A nanobody against an ANTAR domain-containing protein

One lysine on the target, an ANTAR domain-containing protein, is met by all three CDR loops of the starting nanobody. Every structure and binding outcome here comes from prediction, and none has been measured.

Target sequence: MTEQSLLATLAGVRLHLFHPDVQSARAFCASLTQLGCHAQHSWPLPTQAPGDAHLVMVAVEPHYQQALQPLFRGWRQAKIPVIALADGQNARLFPLLIELQPTAIAERTLNPFALIVQIIGTLQATRQYARQRVPAKSERLAQAKGMLMREYGLDESGAYRFMRSEAMNTRSSMEYTAERVINSLQK

Starting nanobody: EVQLVESGGGVVQPGRSLRLSCAASGFFISDYVMHWVRQAPGKGLEWIGNIEEDGKTYYNPSLKSLVTISRDDSTNTLYLQMNSLRAEDTAIYYCARAEEYGALSEIDYWGKGTLVTVSS

Computed backbone of the complex, before any changes:
């Protein structure tokens, strides 16, 4: 993984960490910030699931069960991936982890390398799923350009200028314009 | 063709302010999340902040009081205002565009960079 590729994956990702070890949490969030994340840590657990995060990491222990249940339900409803941070040696956590349905499980100890790898893997999996359901703006733009090139014999720059002119004339985004082109030329 | 061209770099004295520009072509910057990133000599990449499609800005906490990100949609230009410059702000400054997949995003294009040297 090149440093540029790592930053491309992590830049601007809003990450919220809930962990009782405030010193370790602060240090870990600083590491994520150096990699381009907008990382926050909080403790104690909130009463309502914050919905503005792209990814949540939360410490899971049996005595937190009452607080955790509604939070996980809220994050699941908002389709926010959650990494549960759990002590792998504590068998009493198994029923709770099954009930909570985290996106992924990692060790409770904040080991920066292991957790960053897990964060990257979770984000990439979530993006892969979303890509299958919602094509990227650049993919739709490329499709619209290709259709214009085929239908009207334009080169790529001509197809782009056509869509840019349409977007400006209709005060629309390039994304909306690309969708109109796709819909109008698709049979 | 997507292009990002940074400008406004150069040699500047400590304590001064500098505004960098990033001219975008091939897309509208208001449709994407745009980032500023820098790399000091011999160091890794450091995220400065971003501006989202709706104009909300987010900053690296270590830089928050020193920088401001803005954009001018009519000129399709992204800006980085830097104040109270220090020698450690010497770096190559890059703008970058992020493509979105649902609620998540990832940088897909980088500018060529512009060098800022803060020297007495």
């Amino acid at each position: 993984m090149t440093e540029q590729s790592l930053l491309a994956t992590l830049a601007g990702v809003r990450l919220h960490l809930f962990h009782p070890d405030v010193q370790s949490a602060r240090a870990f969030c600083a590491s994520l910030t150096q990699l381009g994340c907008h990382a926050q840590h909080s403790w104690p657990l909130p009463t309502q699931a914050p919905g503005d995060a792209h990814l949540v990491m939360v410490a899971v222990e049996p005595h937190y069960q009452q607080a955790l249940q509604p939070l996980f339900r809220g994050w699941r409803q908002a389709k926010i991936p959650v990494i549960a941070l759990a002590d792998g040696q504590n068998a009493r956590l198994f029923p709770l982890l099954i009930e909570l349905q985290p996106t992924a499980i990692a060790e409770r100890t904040l080991n920066p390398f292991a957790l960053i790898v897990q964060i990257i893997g979770t984000l990439q999996a979530t993006r892969q799923y979303a890509r299958q359901r919602v094509p990227a703006k650049s993919e739709r733009l490329a499709q619209a350009k290709g259709m214009l090139m085929r239908e009207y014999g334009l080169d790529e720059s001509g197809a782009y200028r056509f869509m840019r002119s349409e977007a400006m004339n209709t005060r629309s985004s390039m994304e909306y314009t690309a969708e109109r082109v796709i819909n109008s030329l698709q049979k | 063709e997507v292009q990002l061209v940074e400008s406004g770099g150069g040699v500047v004295q400590p304590g001064r302010s500098l505004r960098l520009s990033c001219a975008a072509s091939g897309f509208f910057i208001s449709d994407y999340v745009m980032h500023w990133v820098r790399q000091a000599p011999g160091k890794g990449l450091e995220w400065i902040g971003n501006i989202e499609e709706d104009g909300k800005t987010y900053y690296n906490p270590s830089l928050k009081s020193l920088v401001t990100i803005s954009r001018d949609d009519s000129t399709n230009t992204l800006y980085l205002q830097m104040n109270s410059l220090r020698a450690e702000d010497t770096a190559i400054y890059y703008c970058a565009r992020a493509e979105e997949y649902g609620a998540l995003s990832e940088i897909d294009y980088w500018g060529k960079g512009t060098l800022v040297t803060v020297s007495s």

Numbering runs sequentially along each chain, without an antibody scheme. The target's lysine, Lys137, forms a salt bridge with binder Glu53 and hydrogen bonds with binder Asp31 and Glu99. The nanobody framework, meanwhile, lies against the target's N-terminal helix. Each step mutates the parent, meaning the best design so far.

Step 1. E106D+D108G alters two CDR3 acids: Glu106 rests on target Ala8, while Asp108 has no lasting contact. Predicted binding shows a large loss relative to the parent. The variant has no reliable pose, so shorter reach and a looser loop are only possible explanations.

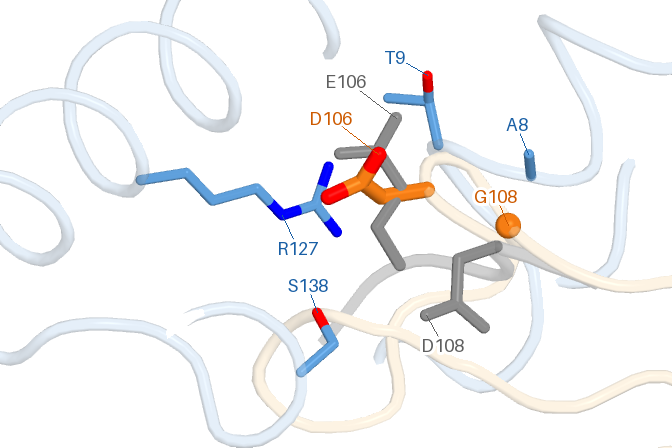
E106D+D108G overlaid on the parent's pose near target Ala8, Thr9, Arg127 and Ser138, with old side chains gray, new ones orange and target residues blue. These views use one predicted model apiece and draw its polar contacts as dashes; the discussion ignores those that don't recur across predictions.

Step 2. E52D+L104Y shortens CDR2 Glu52, salt-bridged to target Arg14, and enlarges CDR3 Leu104, which sits against target His54, Thr126 and Arg127. Modelled affinity is sharply reduced, and no convincing complex emerges. Tyrosine may be too bulky for the leucine's niche, though either mutation could be responsible.

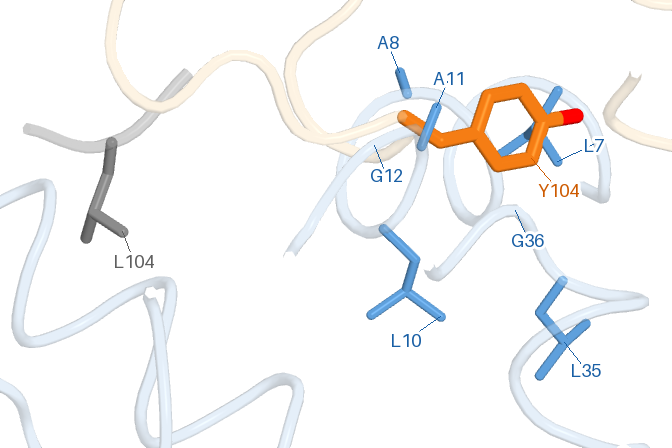
L104Y overlaid on the parent's pose, with target Leu7, Ala8, Ala11 and Gly36.

Step 3. In D31N+E99S, CDR1 Asp31 starts out hydrogen-bonded to target Lys137 and Met174, and CDR3 Glu99 to the target's Lys137 backbone and Ser138. The pair severely impairs predicted binding. The pose is uncertain, but serine seems too short to reproduce the glutamate's hydrogen bonds.

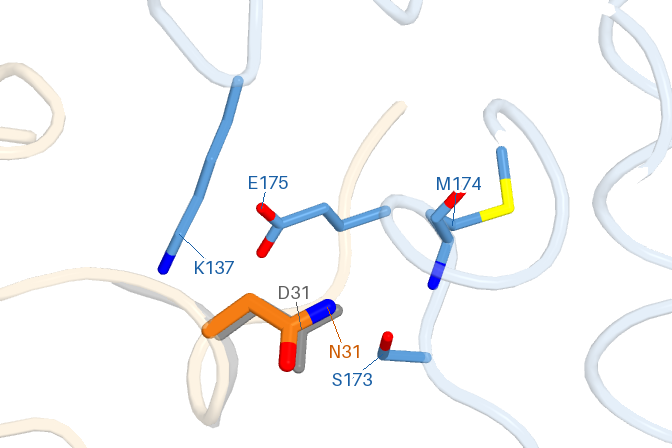
D31N overlaid on the parent's pose beside target Lys137, Ser173 and Met174.

Step 4. G102E+I107V changes CDR3 Gly102, which grazes target Ala130 and Val134, and Ile107, which lies on target Ala8 and pairs with its backbone. With both in place, computed binding falls, and the nanobody cannot be placed confidently. Losing either glycine's flexibility or some of isoleucine's packing might account for this.

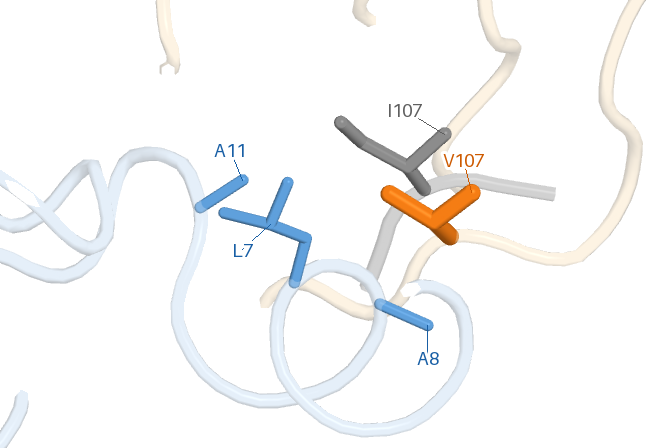
I107V with target Leu7, Ala8 and Ala11.

Step 5. Y59L+G102D replaces the same glycine along with CDR2 Tyr59, which only brushes target His38. The predicted result is a loss against the parent, again without a dependable pose. Both variants with an acid at 102 fare worse, hinting that it suits this turn poorly, although neither isolates it.

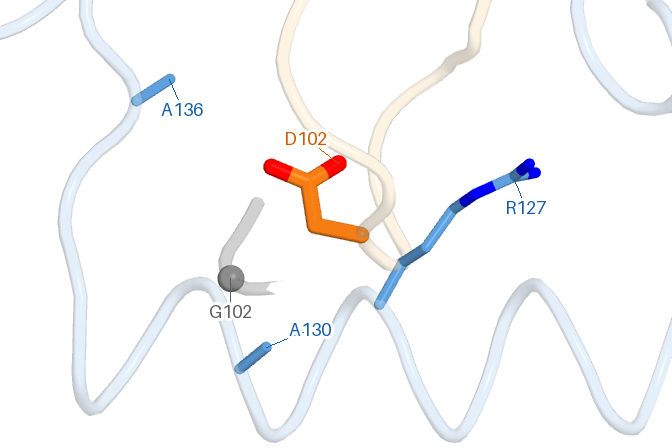
G102D overlaid on the parent's pose near target Arg127, Ala130 and Ala136.

Step 6. S30D+D54N changes Ser30 in CDR1 and Asp54 in CDR2, neither in steady contact with the target. Predicted affinity is improved, and this variant becomes the parent. The new residues also stay clear of the target. Elsewhere, binder Trp47 picks up target His38, and binder Ala103 picks up His54 and Leu123, while binder Leu45 and Glu99 shed some contacts. The effect looks indirect, and the contacts do not explain it.

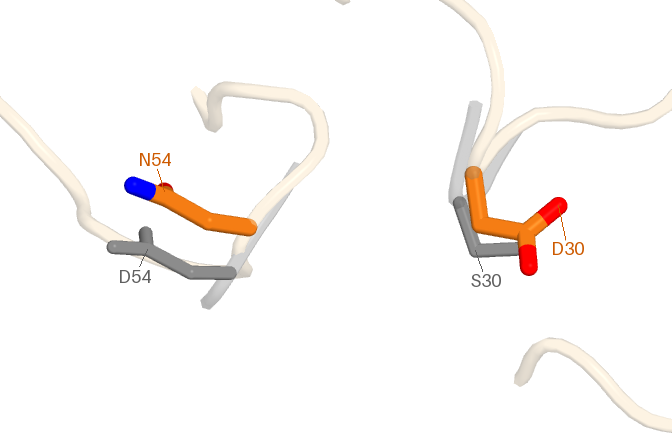
S30D+D54N, with no target residue near enough to draw.

Step 7. E52G+Y58I replaces both CDR2 residues that touch target Arg14: Glu52 makes the salt bridge, and Tyr58 also hydrogen-bonds to the target's Asp52. Together they greatly impair modelled binding, leaving no trustworthy pose. Removing the acid and the ring at once probably leaves little to hold the target's strands.

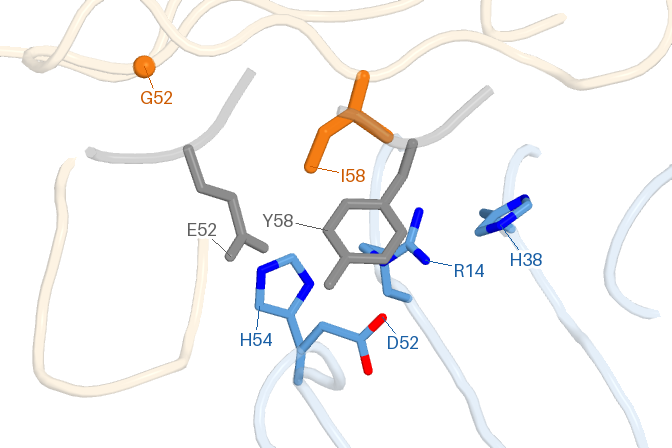
E52G+Y58I facing target Arg14, His38, Asp52 and His54.

Step 8. Y101V+A103G trims CDR3, where Tyr101 leans on target Arg127 and Arg131, and Ala103 on target His54 and Leu123. With these mutations, predicted binding rises substantially, and the variant is the new parent. Val101 settles against target Ala130, Arg131 and Ala136, while Gly103 scarcely reaches His54. Binder Leu45 regains its packing on target Glu3 and Leu7, and binder Asp31 now rests on Met174, though CDR3 gives up some contacts with Thr9 and Gln124. Smaller residues may seat the loop better, but the credit belongs to the pair.

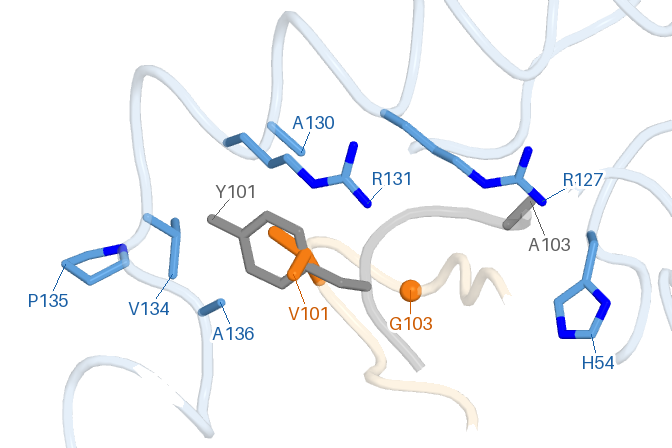
Y101V+A103G among target His54, Arg127, Ala130, Arg131 and Ala136.

Step 9. F27M+I107R replaces CDR1 Phe27, which skims target Tyr160, and Ile107, now lying across target Ala8 and Ala11. Computed binding shows a heavy loss relative to the parent. No pose is well defined, but a long, charged arginine would plausibly fit badly on two alanines.

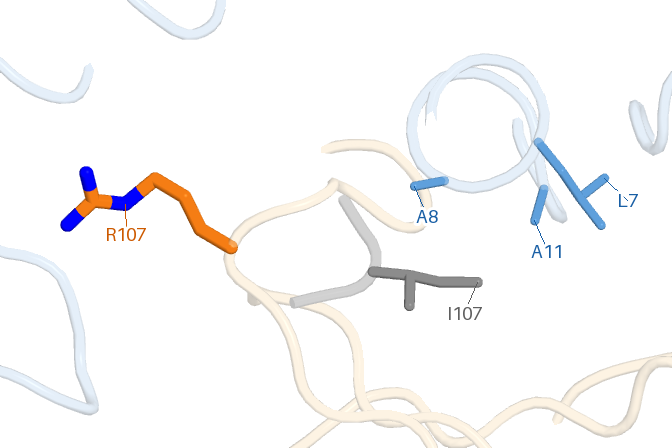
I107R overlaid on the parent's pose by target Leu7, Ala8 and Ala11.

Step 10. Y32A+E100Q alters CDR1 Tyr32, in glancing contact with target Lys137, Ser138 and Leu141, and CDR3 Glu100, which just reaches Lys137. Expected affinity is essentially unchanged, and the parent stays. Neither new residue holds a contact, and binder Asp31 loses its packing on target Met174. Both mutated positions appear peripheral.

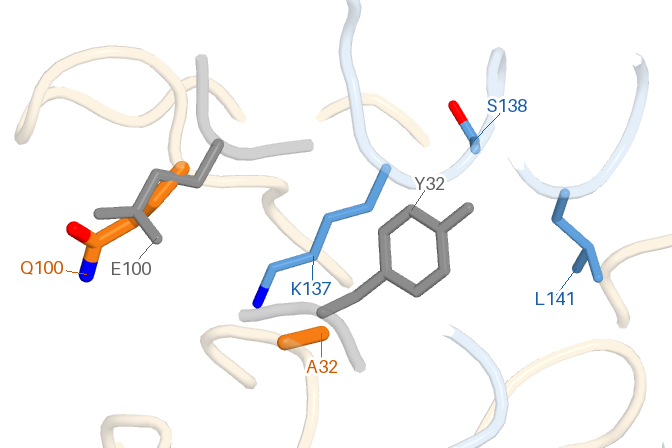
Y32A+E100Q near target Lys137, Ser138 and Leu141.

Step 11. D31Y+E52W puts aromatics in place of Asp31, which contacts target Lys137 and Met174, and Glu52, the partner of target Arg14. The pair has little effect on predicted binding and is not carried forward. Tyr31 keeps both contacts, the one to Lys137 being a backbone hydrogen bond, and Trp52 lies against target His54. The salt bridge is apparently replaceable, perhaps because new packing compensates.

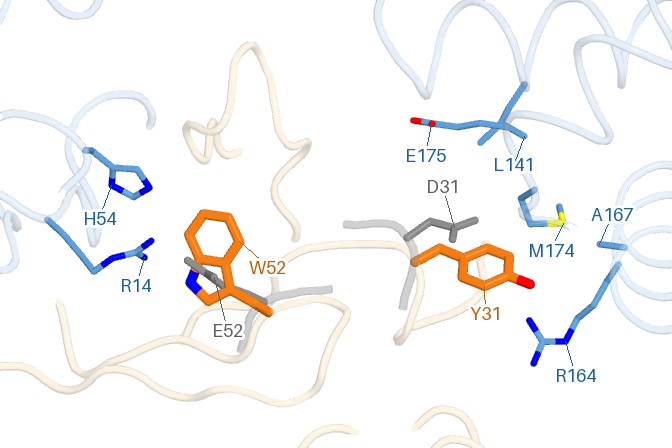
D31Y+E52W with target Arg14, His54, Arg164 and Met174.

Step 12. Y58F+E106A removes polar groups from Tyr58, which rests on target Arg14 and His38, and Glu106, which touches target Ala8 and Arg127 and hydrogen-bonds to Thr9. With these in place, modelled binding falls steeply. Phe58 retains only His38, and Ala106 only Arg127. The lost hydrogen bond is a reasonable suspect, consistent with step 1, but the tyrosine hydroxyl may matter too.

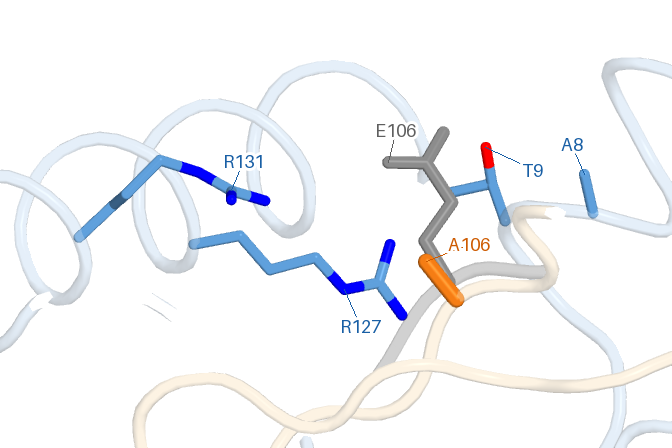
E106A beside target Ala8, Thr9, Arg127 and Arg131.

Step 13. F28M+G103V changes CDR1 Phe28, nestled among target Tyr160, Arg164 and Met174, and Gly103, at the edge of target His54. The prediction is a large loss compared with the parent. Met28 misses Tyr160, and although the Val103 backbone bonds to His54, binder Glu106 loses its bond to target Thr9. The missing ring or a displaced CDR3 could be the cause.

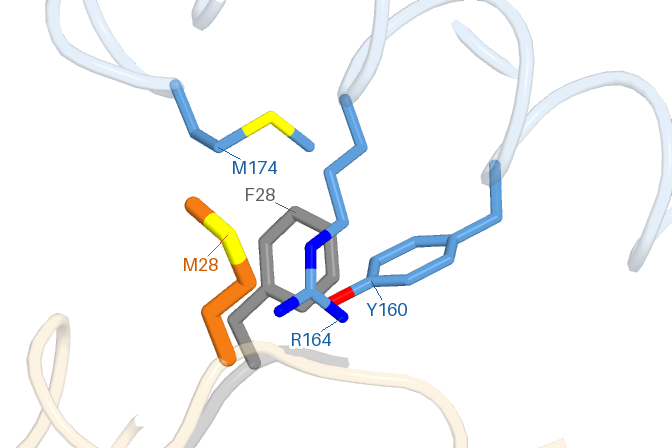
F28M against target Tyr160, Arg164 and Met174.

Step 14. V101Q+S105W enlarges Val101, packed against target Ala130, Arg131 and Ala136, and CDR3 Ser105, whose backbone bonds to target Arg127. Computed affinity is reduced. Both new side chains make only marginal contact, the Arg127 bond disappears, and binder Leu45 loses target Glu3. The extra bulk may keep the loop from sitting closely.

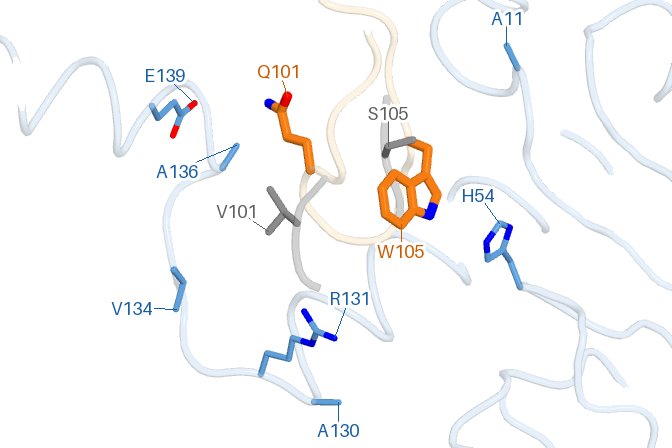
V101Q+S105W with target Ala11, His54, Ala130, Arg131 and Ala136.

Step 15. F27E+E99M replaces Phe27, lightly touching target Tyr160, and Glu99, hydrogen-bonded to target Lys137 and Ser138. These mutations strongly impair predicted binding. Glu27 remains marginal, while Met99 still touches Lys137 and Ser138 but makes no hydrogen bonds, and binder Asp31 loses its contacts. Taken with step 3, this suggests a need for the carboxylate at 99, though it is never changed alone.

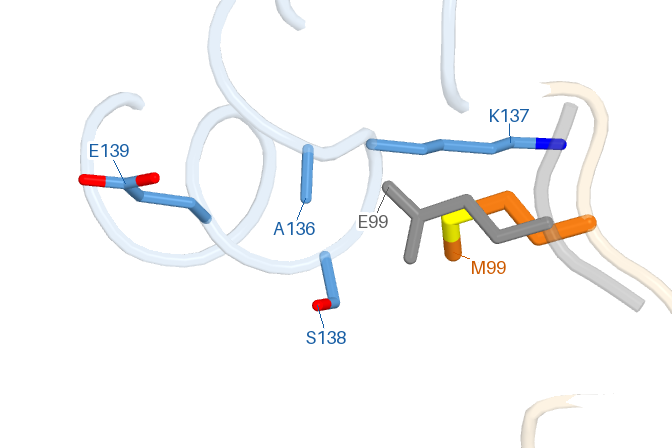
E99M beside target Ala136, Lys137, Ser138 and Glu139.

The best design is that of step 8, carrying S30D+D54N+Y101V+A103G. It is predicted to bind far better than the start, through a confidently modelled interface.

Final nanobody: EVQLVESGGGVVQPGRSLRLSCAASGFFIDDYVMHWVRQAPGKGLEWIGNIEENGKTYYNPSLKSLVTISRDDSTNTLYLQMNSLRAEDTAIYYCARAEEVGGLSEIDYWGKGTLVTVSS

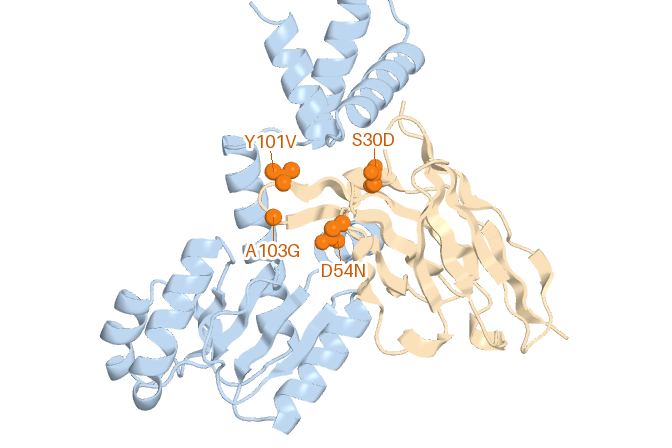
The final complex, with the target pale blue, the binder pale orange and side chains that differ from the start as orange spheres.

The predictions favor a CDR3 that is compact at 101 to 103, with valine followed by two glycines. Around it they favor glutamate at 99 for target Lys137 and Ser138, glutamate at 106 for target Thr9, leucine at 104 against target His54 and Leu123, and isoleucine at 107 over target Ala8 and Ala11. Outside CDR3, they favor phenylalanine at 28, tyrosine at 58 and the noncontacting pair Asp30 and Asn54. Binder Glu53 and the hydrophobic framework residues Val37, Leu45, Trp47 and Trp110 also carry the interface, but are untested.

Binder positions 31, 32, 52 and 100 tolerate at least some substitutions. The predictions argue against added bulk from 101 to 105, acids at 102, charge at 107 and replacing the glutamates at 99 or 106. Because every step pairs two mutations, each of these single-position preferences is an inference.